Student: A phenylalanine in a loop between helices stands out at this site on ZapA, a cell division protein from Synergistaceae. The target sequence is: MDEAREIRSLGDGRYTFWIGRGRYTLSTKIDSARFIRIVEDAGALVEAFPQNLGQDERLVLALLALENRVEELNDKIDALTEKFGAGGDGR

The starting antibody Fv is: VH: EVQLVESGPGLVKPSETLSLTCTVSRFSTSRQAWTWIRQPPGKGLEWIGGIYGTRNPFYSSWAKSRVTISVDTSKNQFSLKLSSVTAADTAVYYCARRTSSPDPSDPDSYLWGQGTLVTVSS VL: DIQMTQSPSSLSASVGDRVTITCQSIKSDIFYLLGWYQQKPGKAPKLLIYEANNLASGVPSRFSGSGSGTDFTLTISSLQPEDFATYYCAGLDIIRLTATFGQGTKVEIK

Backbone model:
């Protein structure tokens, strides 16, 4: 695994990391393990898109893929709510 | 050099759960996705699903209701569980590393395991 | 999921022939070609072309890929004895991150 672009902690909640071809630095109060997971998962998603696309294009596609995943989760929640809501009140 | 090895029972009874594990010699969730593909005897390749990170599985439409793909980073493994199997699920199962951006100098960018046959039979 | 149609399903050709295999996405809103794979009996598939037109490492230059949108082509400019195999295309549904293989094209010696 190439570790040259891994997320790095700069202390005091600051991080530098890469998403696709972009390098970013930001501060956060999010728990460090959680934040690192968010960054690594986001980076892995962007890398799932073809490299012959520009950085902007890959980020937009990643956003659309994430929004679809949220839609799928909401569909699952809606189905569970209908099932247990109907069963729970006896209707 | 990265190696992927499928393991699990070669015979599964109908209605039970097929369970396979892929062990990876250099496992990492960074910048990679891990996938399962199958091939029924004498037939074509069928993509099942994959996972990026440790918590983000993605599945073909036929697989969503029956398949769970998961990761155990402590063992360098990712797994496939396919529920309620029938004879139609008899196939060679492959695990593979998937990247959309292969490095031309890295022959491991598109590495597949050698495959394992799983037979569903009474 | 996207649907991929390969043509032809099989073909017979002689050493030295130019071979063309096509792959078409059917009923897909957004699609990218992940690549072309070669599979010989009893072996795992091997990547030949990634994306539409990039040769994978170690693949001979007689293999080439072309196409865009929903229509893609794999060409073998001068068929060699080691090229008799089954070939698959693989496409990506960008929104769902799901892949689909074409049904395969068997290339046989005549």
């Amino acid at each position: 695994m190439d570790e040259a672009r891994e997320i790095r902690s700069l202390g005091d909640g600051r991080y530098t990391f890469w998403i696709g071809r972009g390098r970013y630095t930001l501060s956060t109060k999010i728990d460090s393990a959680r934040f690192i997971r968010i960054v690594e998962d986001a980076g892995a998603l962007v890398e799932a898109f073809p490299q012959n696309l520009g950085q902007d294009e890959r980020l937009v596609l990643a956003l659309l893929a994430l929004e679809n995943r949220v839609e799928e989760l909401n569909d699952k929640i809606d189905a569970l709510t209908e099932k247990f809501g109907a069963g729970g009140d006896g209707r | 050099e990265v190696q992927l090895v499928e393991s699990g029972p070669g015979l599964v009874k109908p209605s039970e759960t097929l369970s396979l594990t892929c062990t990876v010699s250099r496992f990492s969730t960074s910048r990679q996705a891990w996938t399962w593909i199958r091939q029924p005897p004498g037939k074509g390749l069928e993509w099942i699903g994959g996972i990026y990170g440790t918590r983000n599985p993605f599945y073909s439409s036929w697989a969503k209701s029956r398949v769970t793909i998961s990761v155990d980073t402590s063992k360098n493994q990712f797994s496939l569980k396919l529920s309620s199997v029938t004879a139609a699920d008899t196939a060679v199962y492959y695990c593979a590393r998937r990247t959309s951006s292969p490095d031309p100098s890295d022959p491991d960018s598109y590495l597949w395991g050698q495959g394992t046959l799983v037979t569903v039979s009474s | 999921d996207i649907q991929m149609t390969q043509s032809p399903s099989s073909l017979s050709a002689s050493v030295g022939d130019r071979v063309t295999i096509t792959c078409q996405s059917i009923k897909s809103d957004i699609f990218y070609l992940l690549g072309w794979y070669q599979q010989k009996p009893g072996k795992a598939p091997k990547l030949l072309i990634y994306e539409a037109n990039n040769l994978a490492s170690g693949v001979p230059s007689r293999f080439s890929g072309s196409g865009s949108g929903t229509d893609f082509t794999l060409t073998i400019s001068s068929l060699q004895p080691e090229d008799f195999a089954t070939y698959y295309c693989a496409g990506l549904d960008i929104i769902r991150l799901t892949a689909t293989f074409g049904q395969g094209t068997k290339v046989e010696i005549k």

What holds them together?

Tutor: That residue, Phe49, meets heavy-chain Ser100 and light-chain Ile94 and Leu97, while heavy-chain CDR-H2 lies near Asp41, Leu45 and Arg69. Numbering is sequential along each chain, and residues without a chain label are the target's. All structures and outcomes here are model predictions, which experiments might contradict. The reference is the best design so far.

Student: The first round makes heavy-chain P57D and P102Y and light-chain I94F. The first proline's backbone hydrogen-bonds to Arg69, the second has no steady contact, and the isoleucine meets Phe49 and Leu61. Where does the variant stand?

Tutor: Ahead in predicted binding, so it becomes the reference. The aspartate adds a salt bridge to Arg69, and the phenylalanine also reaches Pro50. Either could help; the tyrosine makes no lasting contact.

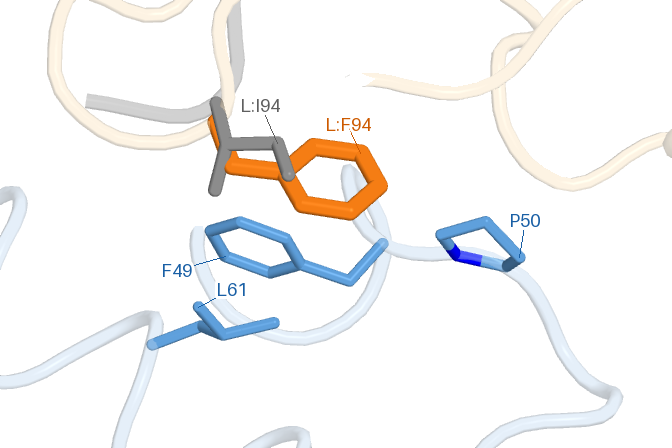
Light-chain I94F by Phe49, Pro50 and Leu61, with the old side chain gray, the new orange and target residues blue. In every panel, a dashed line is a polar contact in that particular model; the discussion ignores those that don't recur across predictions.

Student: Next come heavy-chain S28G, G53D and S100Y. Respectively, the old residues have no steady contact, graze Asp41 and hydrogen-bond to Ala48's backbone. Does this outperform the reference?

Tutor: No, it is predicted to underperform badly. No reliable pose emerges, so the cause is uncertain, though an aspartate beside Asp41 could be repelled.

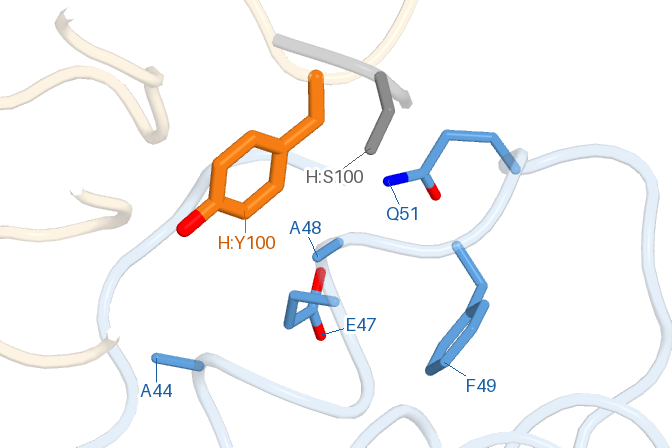
Heavy-chain S100Y near Ala48, Phe49 and Gln51.

Student: Heavy-chain G53K replaces that same glycine, and light-chain L33M a leucine with no steady contact. An improvement?

Tutor: No, a large predicted step backward, again without a trustworthy pose. Opposite charges fare alike, hinting that the glycine's position lacks room.

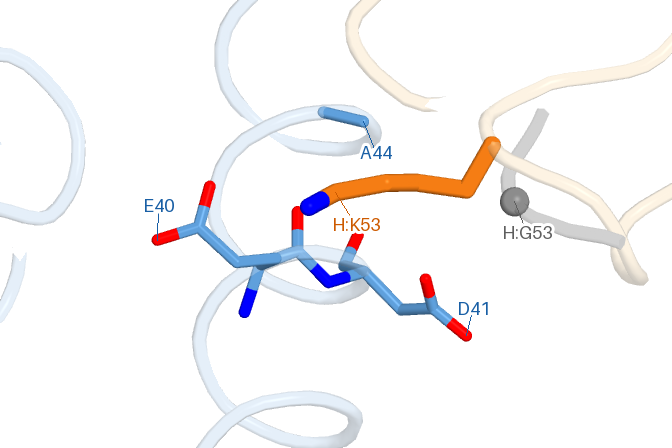
Heavy-chain G53K, laid onto the earlier pose, near Glu40, Asp41 and Ala44.

Student: Where do heavy-chain S30N and Q32L leave us? The serine hydrogen-bonds to Glu40, and the glutamine brushes Ala44.

Tutor: Level with the reference in the model, so neither is kept. Both contacts persist, which may explain the tie, although heavy-chain Arg31 loses a hydrogen bond to Trp18's backbone.

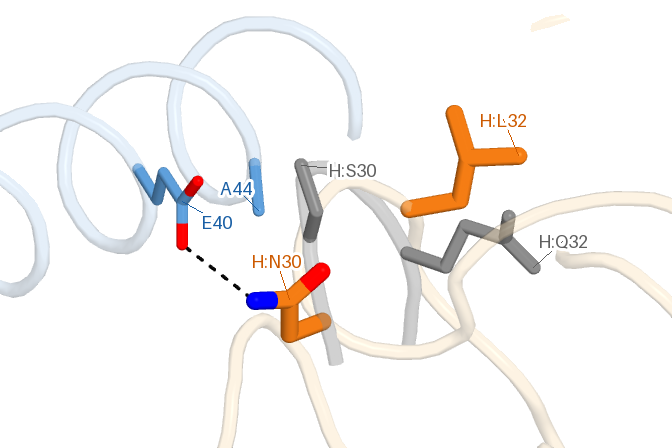
Heavy-chain S30N and Q32L beside Glu40 and Ala44.

Student: Heavy-chain S30A changes that serine, alongside light-chain I95T and L97I. The isoleucine rests on Leu64 and Asn68, the leucine on Phe49 and Ala65. Does this beat the reference?

Tutor: No, it is computed to underperform. Alanine cannot hydrogen-bond to Glu40, and threonine loses Leu64; either may cost. The new isoleucine keeps the leucine's partners.

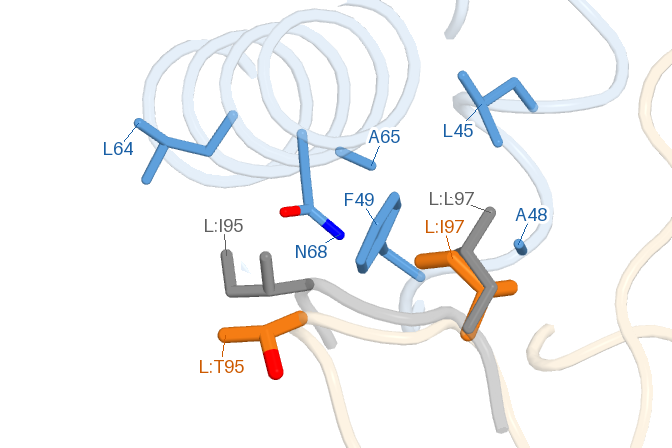
Light-chain L97I and I95T near Phe49, Leu64, Ala65 and Asn68.

Student: Now heavy-chain N56L and S101F, with light-chain L33D. The asparagine skims Asp41 and Arg69, the serine Glu47 and Gln51, and the leucine has no steady partner. Is that an improvement?

Tutor: Yes, a predicted improvement, and all three carry forward. The new leucine nestles against Asp41, Leu45, Leu66 and Arg69, and the phenylalanine against Gln51; the aspartate stays unengaged. Burying more nonpolar surface plausibly helps.

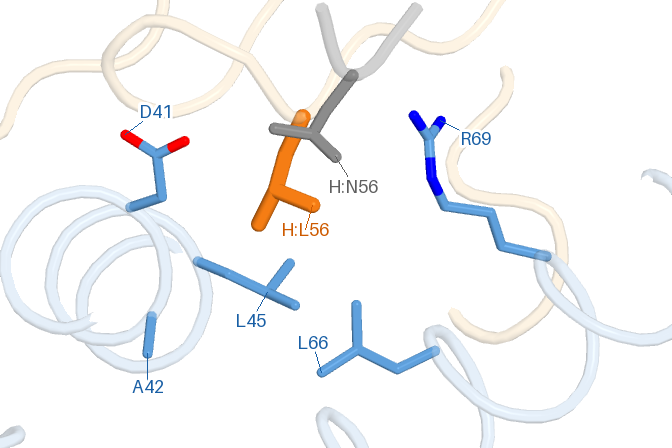
Heavy-chain N56L among Asp41, Leu45, Leu66 and Arg69.

Student: Heavy-chain R55E replaces an arginine lying against the like-charged Arg37. Light-chain F94V and I95M alter the contacts with Phe49, Pro50 and Leu61, and with Leu64 and Asn68. Where does this land?

Tutor: Behind the reference, by prediction. Glutamate removes the repulsion but forms no salt bridge, and valine loses Pro50, perhaps the greater cost. Methionine keeps Leu64.

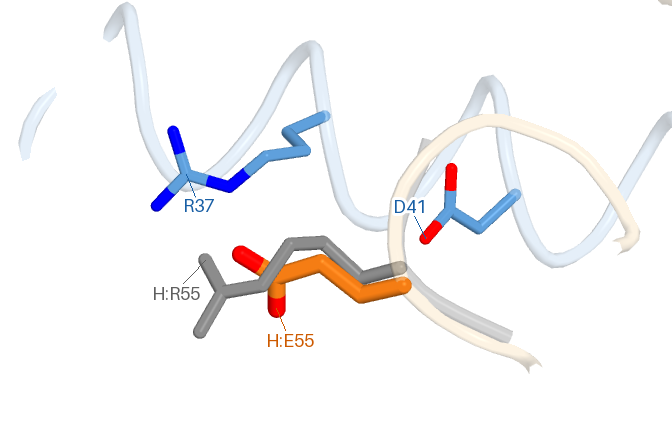
Heavy-chain R55E near Arg37 and Asp41.

Student: Take heavy-chain G53I and F101I with light-chain L97A. The glycine grazes Asp41 and Ala44, the phenylalanine meets Gln51, and the leucine covers Leu45, Phe49 and Ala65. Does it outperform?

Tutor: No, the prediction is far worse, with no dependable pose. Crowding at the glycine's position and a cavity left by alanine are both plausible.

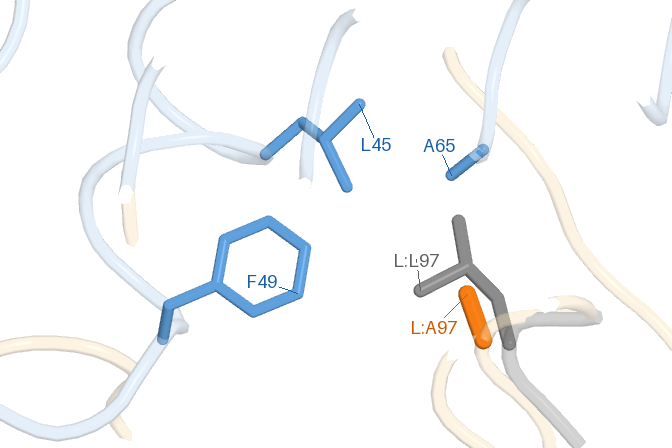
Light-chain L97A, laid onto the earlier pose, by Leu45, Phe49 and Ala65.

Student: Do heavy-chain L56I and T99E with light-chain F31Y improve matters? The leucine sits among Asp41, Leu45, Leu66 and Arg69, the threonine has no steady contact, and the phenylalanine touches Leu61.

Tutor: No, they are modelled as roughly equal and are not kept. Isoleucine retains only Asp41 and Leu66, and tyrosine leaves Leu61. The contacts don't explain the tie.

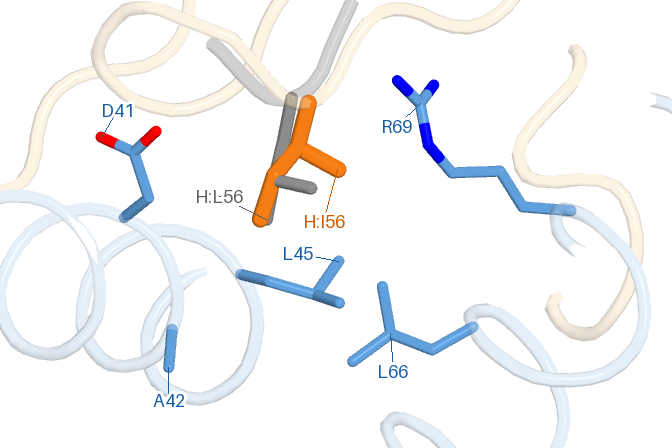
Heavy-chain L56I near Asp41, Leu45, Leu66 and Arg69.

Student: Heavy-chain G53R and T54Q replace the glycine by Asp41 and Ala44 and a threonine that hydrogen-bonds to Asp41 through backbone and side chain. Where does that stand?

Tutor: Far behind in the predictions. The arginine forms salt bridges with Glu40 and Asp41, but the threonine's bonds vanish and heavy-chain Arg31 loses Glu40. The new bridges seem to disrupt a better arrangement.

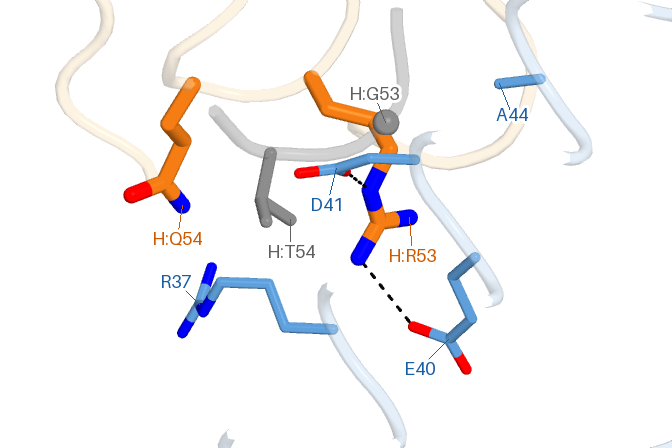
Heavy-chain G53R and T54Q near Glu40, Asp41 and Ala44.

Student: Heavy-chain Y52V replaces a ring on Ala44, Leu45 and Ala48, and light-chain L97M the leucine on Leu45, Phe49 and Ala65. Does the pair outperform the reference?

Tutor: Yes, it is predicted to, and becomes the reference. Valine gives up Ala48, while methionine keeps all three partners. Its flexible chain may fit better, but the contacts alone don't show why.

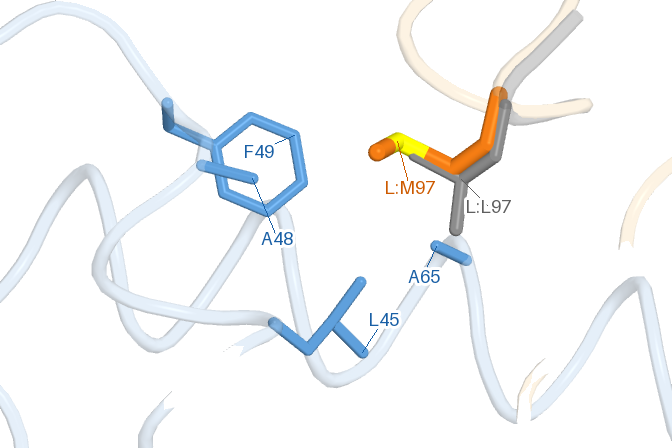
Light-chain L97M against Leu45, Phe49 and Ala65.

Student: Next are heavy-chain R31Y, D57T and F101S. The arginine pairs with Glu40 and Glu47 and bonds to Trp18's backbone, the aspartate pairs with Arg69, and the phenylalanine now covers Ala48, Phe49 and Pro50. An improvement?

Tutor: No, a computed step backward. Tyrosine merely leans on Glu40, threonine grazes Arg69, and serine holds only Ala48. Lost salt bridges and packing probably both matter.

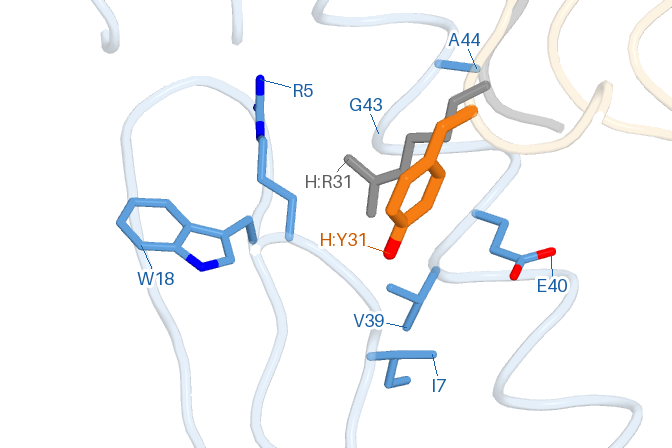
Heavy-chain R31Y near Trp18, Glu40 and Gly43.

Student: What of heavy-chain R55Y and F58L with light-chain R96Y? The first arginine lies against Arg37, its backbone bonding to Asp41 and Arg69. The phenylalanine brushes Leu45 and Arg69, the second arginine Asn68 and Glu72.

Tutor: Predicted far behind. Heavy-chain Tyr55 lacks those backbone bonds, and the other replacements make little or no contact. CDR-H2 may have shifted.

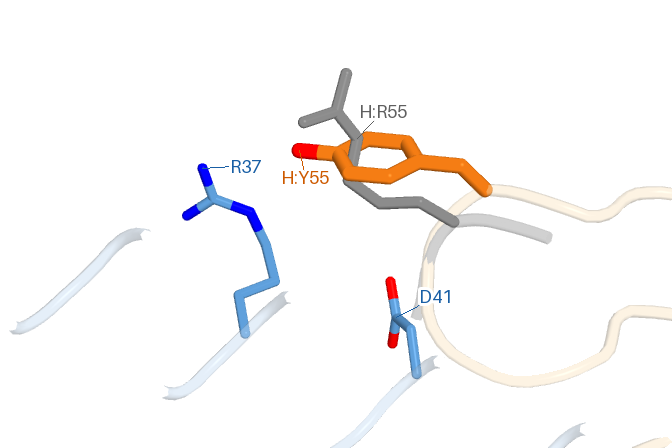
Heavy-chain R55Y near Arg37 and Asp41.

Student: Heavy-chain V52Y restores the ring where valine meets Ala44 and Leu45, and light-chain N53S changes a residue without steady contacts. Does this outperform?

Tutor: No, predicted performance is on par, so the reference stays. Tyrosine regains Ala48 to no evident benefit, suggesting that the earlier gain owes more to light-chain Met97.

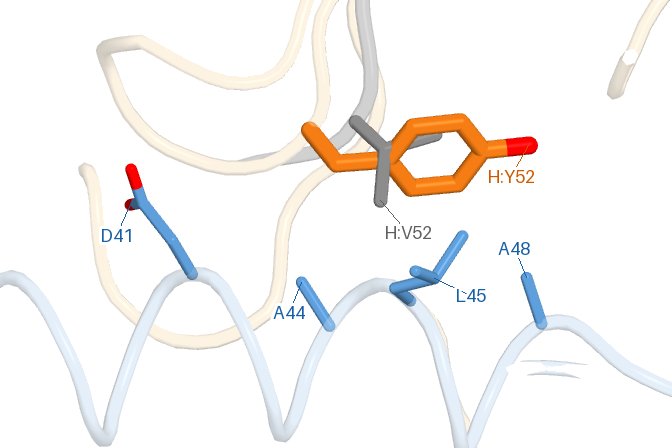
Heavy-chain V52Y beside Ala44, Leu45 and Ala48.

Student: Heavy-chain G53L and T54V change the glycine and threonine at Asp41, and light-chain F94M the ring on Phe49, Pro50 and Leu61. Is this an improvement?

Tutor: No, a large step backward in the model. Methionine keeps its partners, and leucine presses on Glu40, Asp41 and Ala44, but the threonine's hydrogen bonds disappear. Bulk replacing the glycine probably displaces the loop, though it never comes alone.

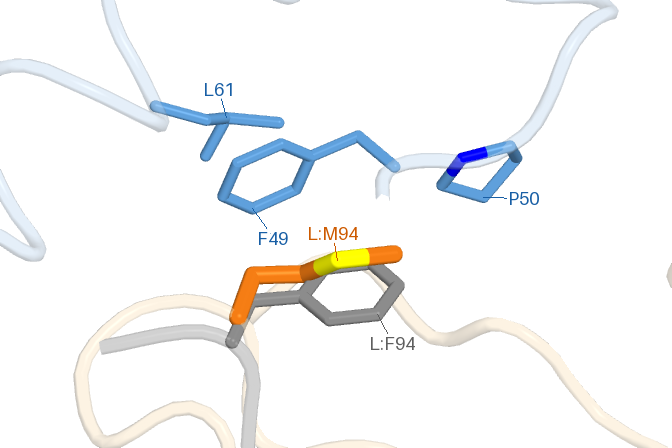
Light-chain F94M by Phe49, Pro50 and Leu61.

Student: Heavy-chain R31N, D57R and F101L revisit the partners of Glu40 and Glu47, of Arg69, and of Ala48 through Pro50. Where do they stand?

Tutor: Behind the reference, as computed. Asparagine forms no salt bridges, arginine keeps only the backbone bond to Arg69, and leucine leaves the Phe49 loop. Charge pairing and the aromatic ring again seem to count.

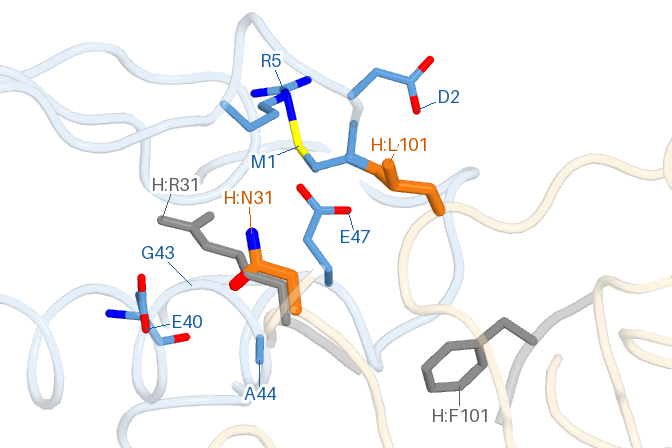
Heavy-chain R31N and F101L near Met1, Glu40 and Glu47.

Student: Do heavy-chain R98K and S100P outperform the reference? The arginine has no steady contact, and the serine now just brushes Ala48.

Tutor: No, they are predicted on par and are not kept. Neither new residue engages the target, so little seems at stake.

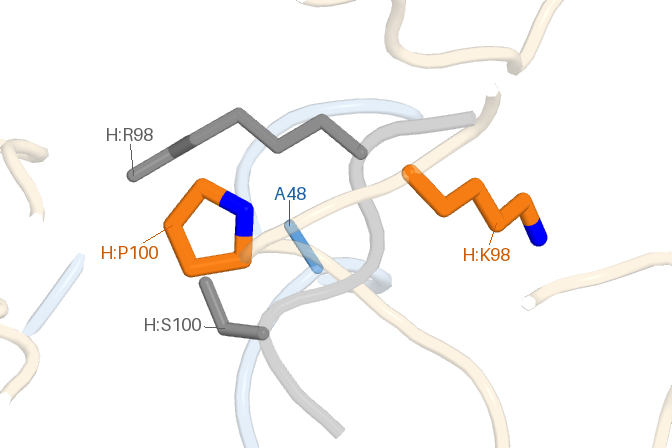
Heavy-chain S100P and R98K near Ala48.

Student: Consider heavy-chain S28T, R55Y and L56P. The serine has no steady contact, the arginine's backbone bonds to Asp41 and Arg69, and the leucine meets those two plus Leu45 and Leu66. An improvement?

Tutor: No, a large predicted step backward. Tyrosine rests on Asp41 without those bonds, proline only skims Arg69, and threonine stays unengaged. The loop probably loses both shape and packing.

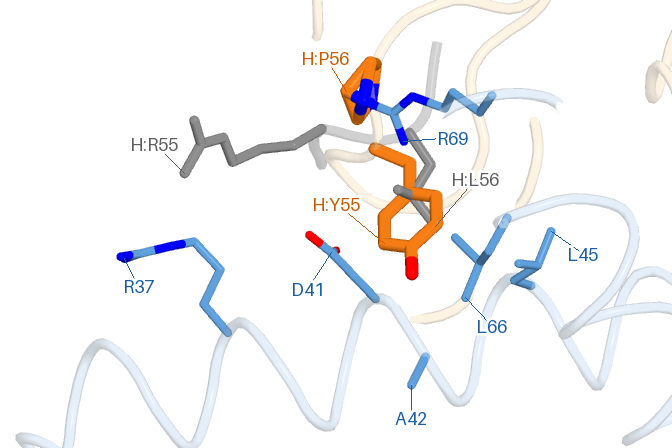
Heavy-chain R55Y and L56P near Asp41, Leu45, Leu66 and Arg69.

Student: Which design is best overall?

Tutor: The one with heavy-chain Y52V, N56L, P57D, S101F and P102Y and light-chain L33D, I94F and L97M. It is predicted to bind far better than the start, with a confidently modelled interface: VH: EVQLVESGPGLVKPSETLSLTCTVSRFSTSRQAWTWIRQPPGKGLEWIGGIVGTRLDFYSSWAKSRVTISVDTSKNQFSLKLSSVTAADTAVYYCARRTSFYDPSDPDSYLWGQGTLVTVSS VL: DIQMTQSPSSLSASVGDRVTITCQSIKSDIFYDLGWYQQKPGKAPKLLIYEANNLASGVPSRFSGSGSGTDFTLTISSLQPEDFATYYCAGLDFIRMTATFGQGTKVEIK

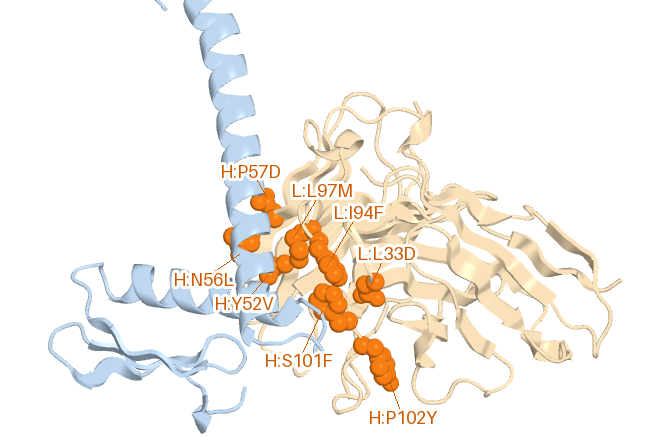
The final complex, with the target pale blue, the binder pale orange and substituted side chains as orange spheres.

Student: So what does this target want?

Tutor: The predictions favor sizeable nonpolar side chains around Phe49, Leu45 and the Leu61 to Leu66 stretch: light-chain Phe94, Ile95 and Met97, and heavy-chain Leu56 and Phe101. Around them, they favor heavy-chain Arg31 facing Glu40 and Glu47, heavy-chain Asp57 facing Arg69, and hydrogen bonds to Asp41 from heavy-chain Thr54 and the backbone of heavy-chain Arg55.

Since the substitutions come in groups, individual credit is inferred. Still, the predictions argue against shrinking the nonpolar contacts, removing those charge pairs, placing tyrosine at heavy-chain position 55 and, most consistently, replacing heavy-chain Gly53.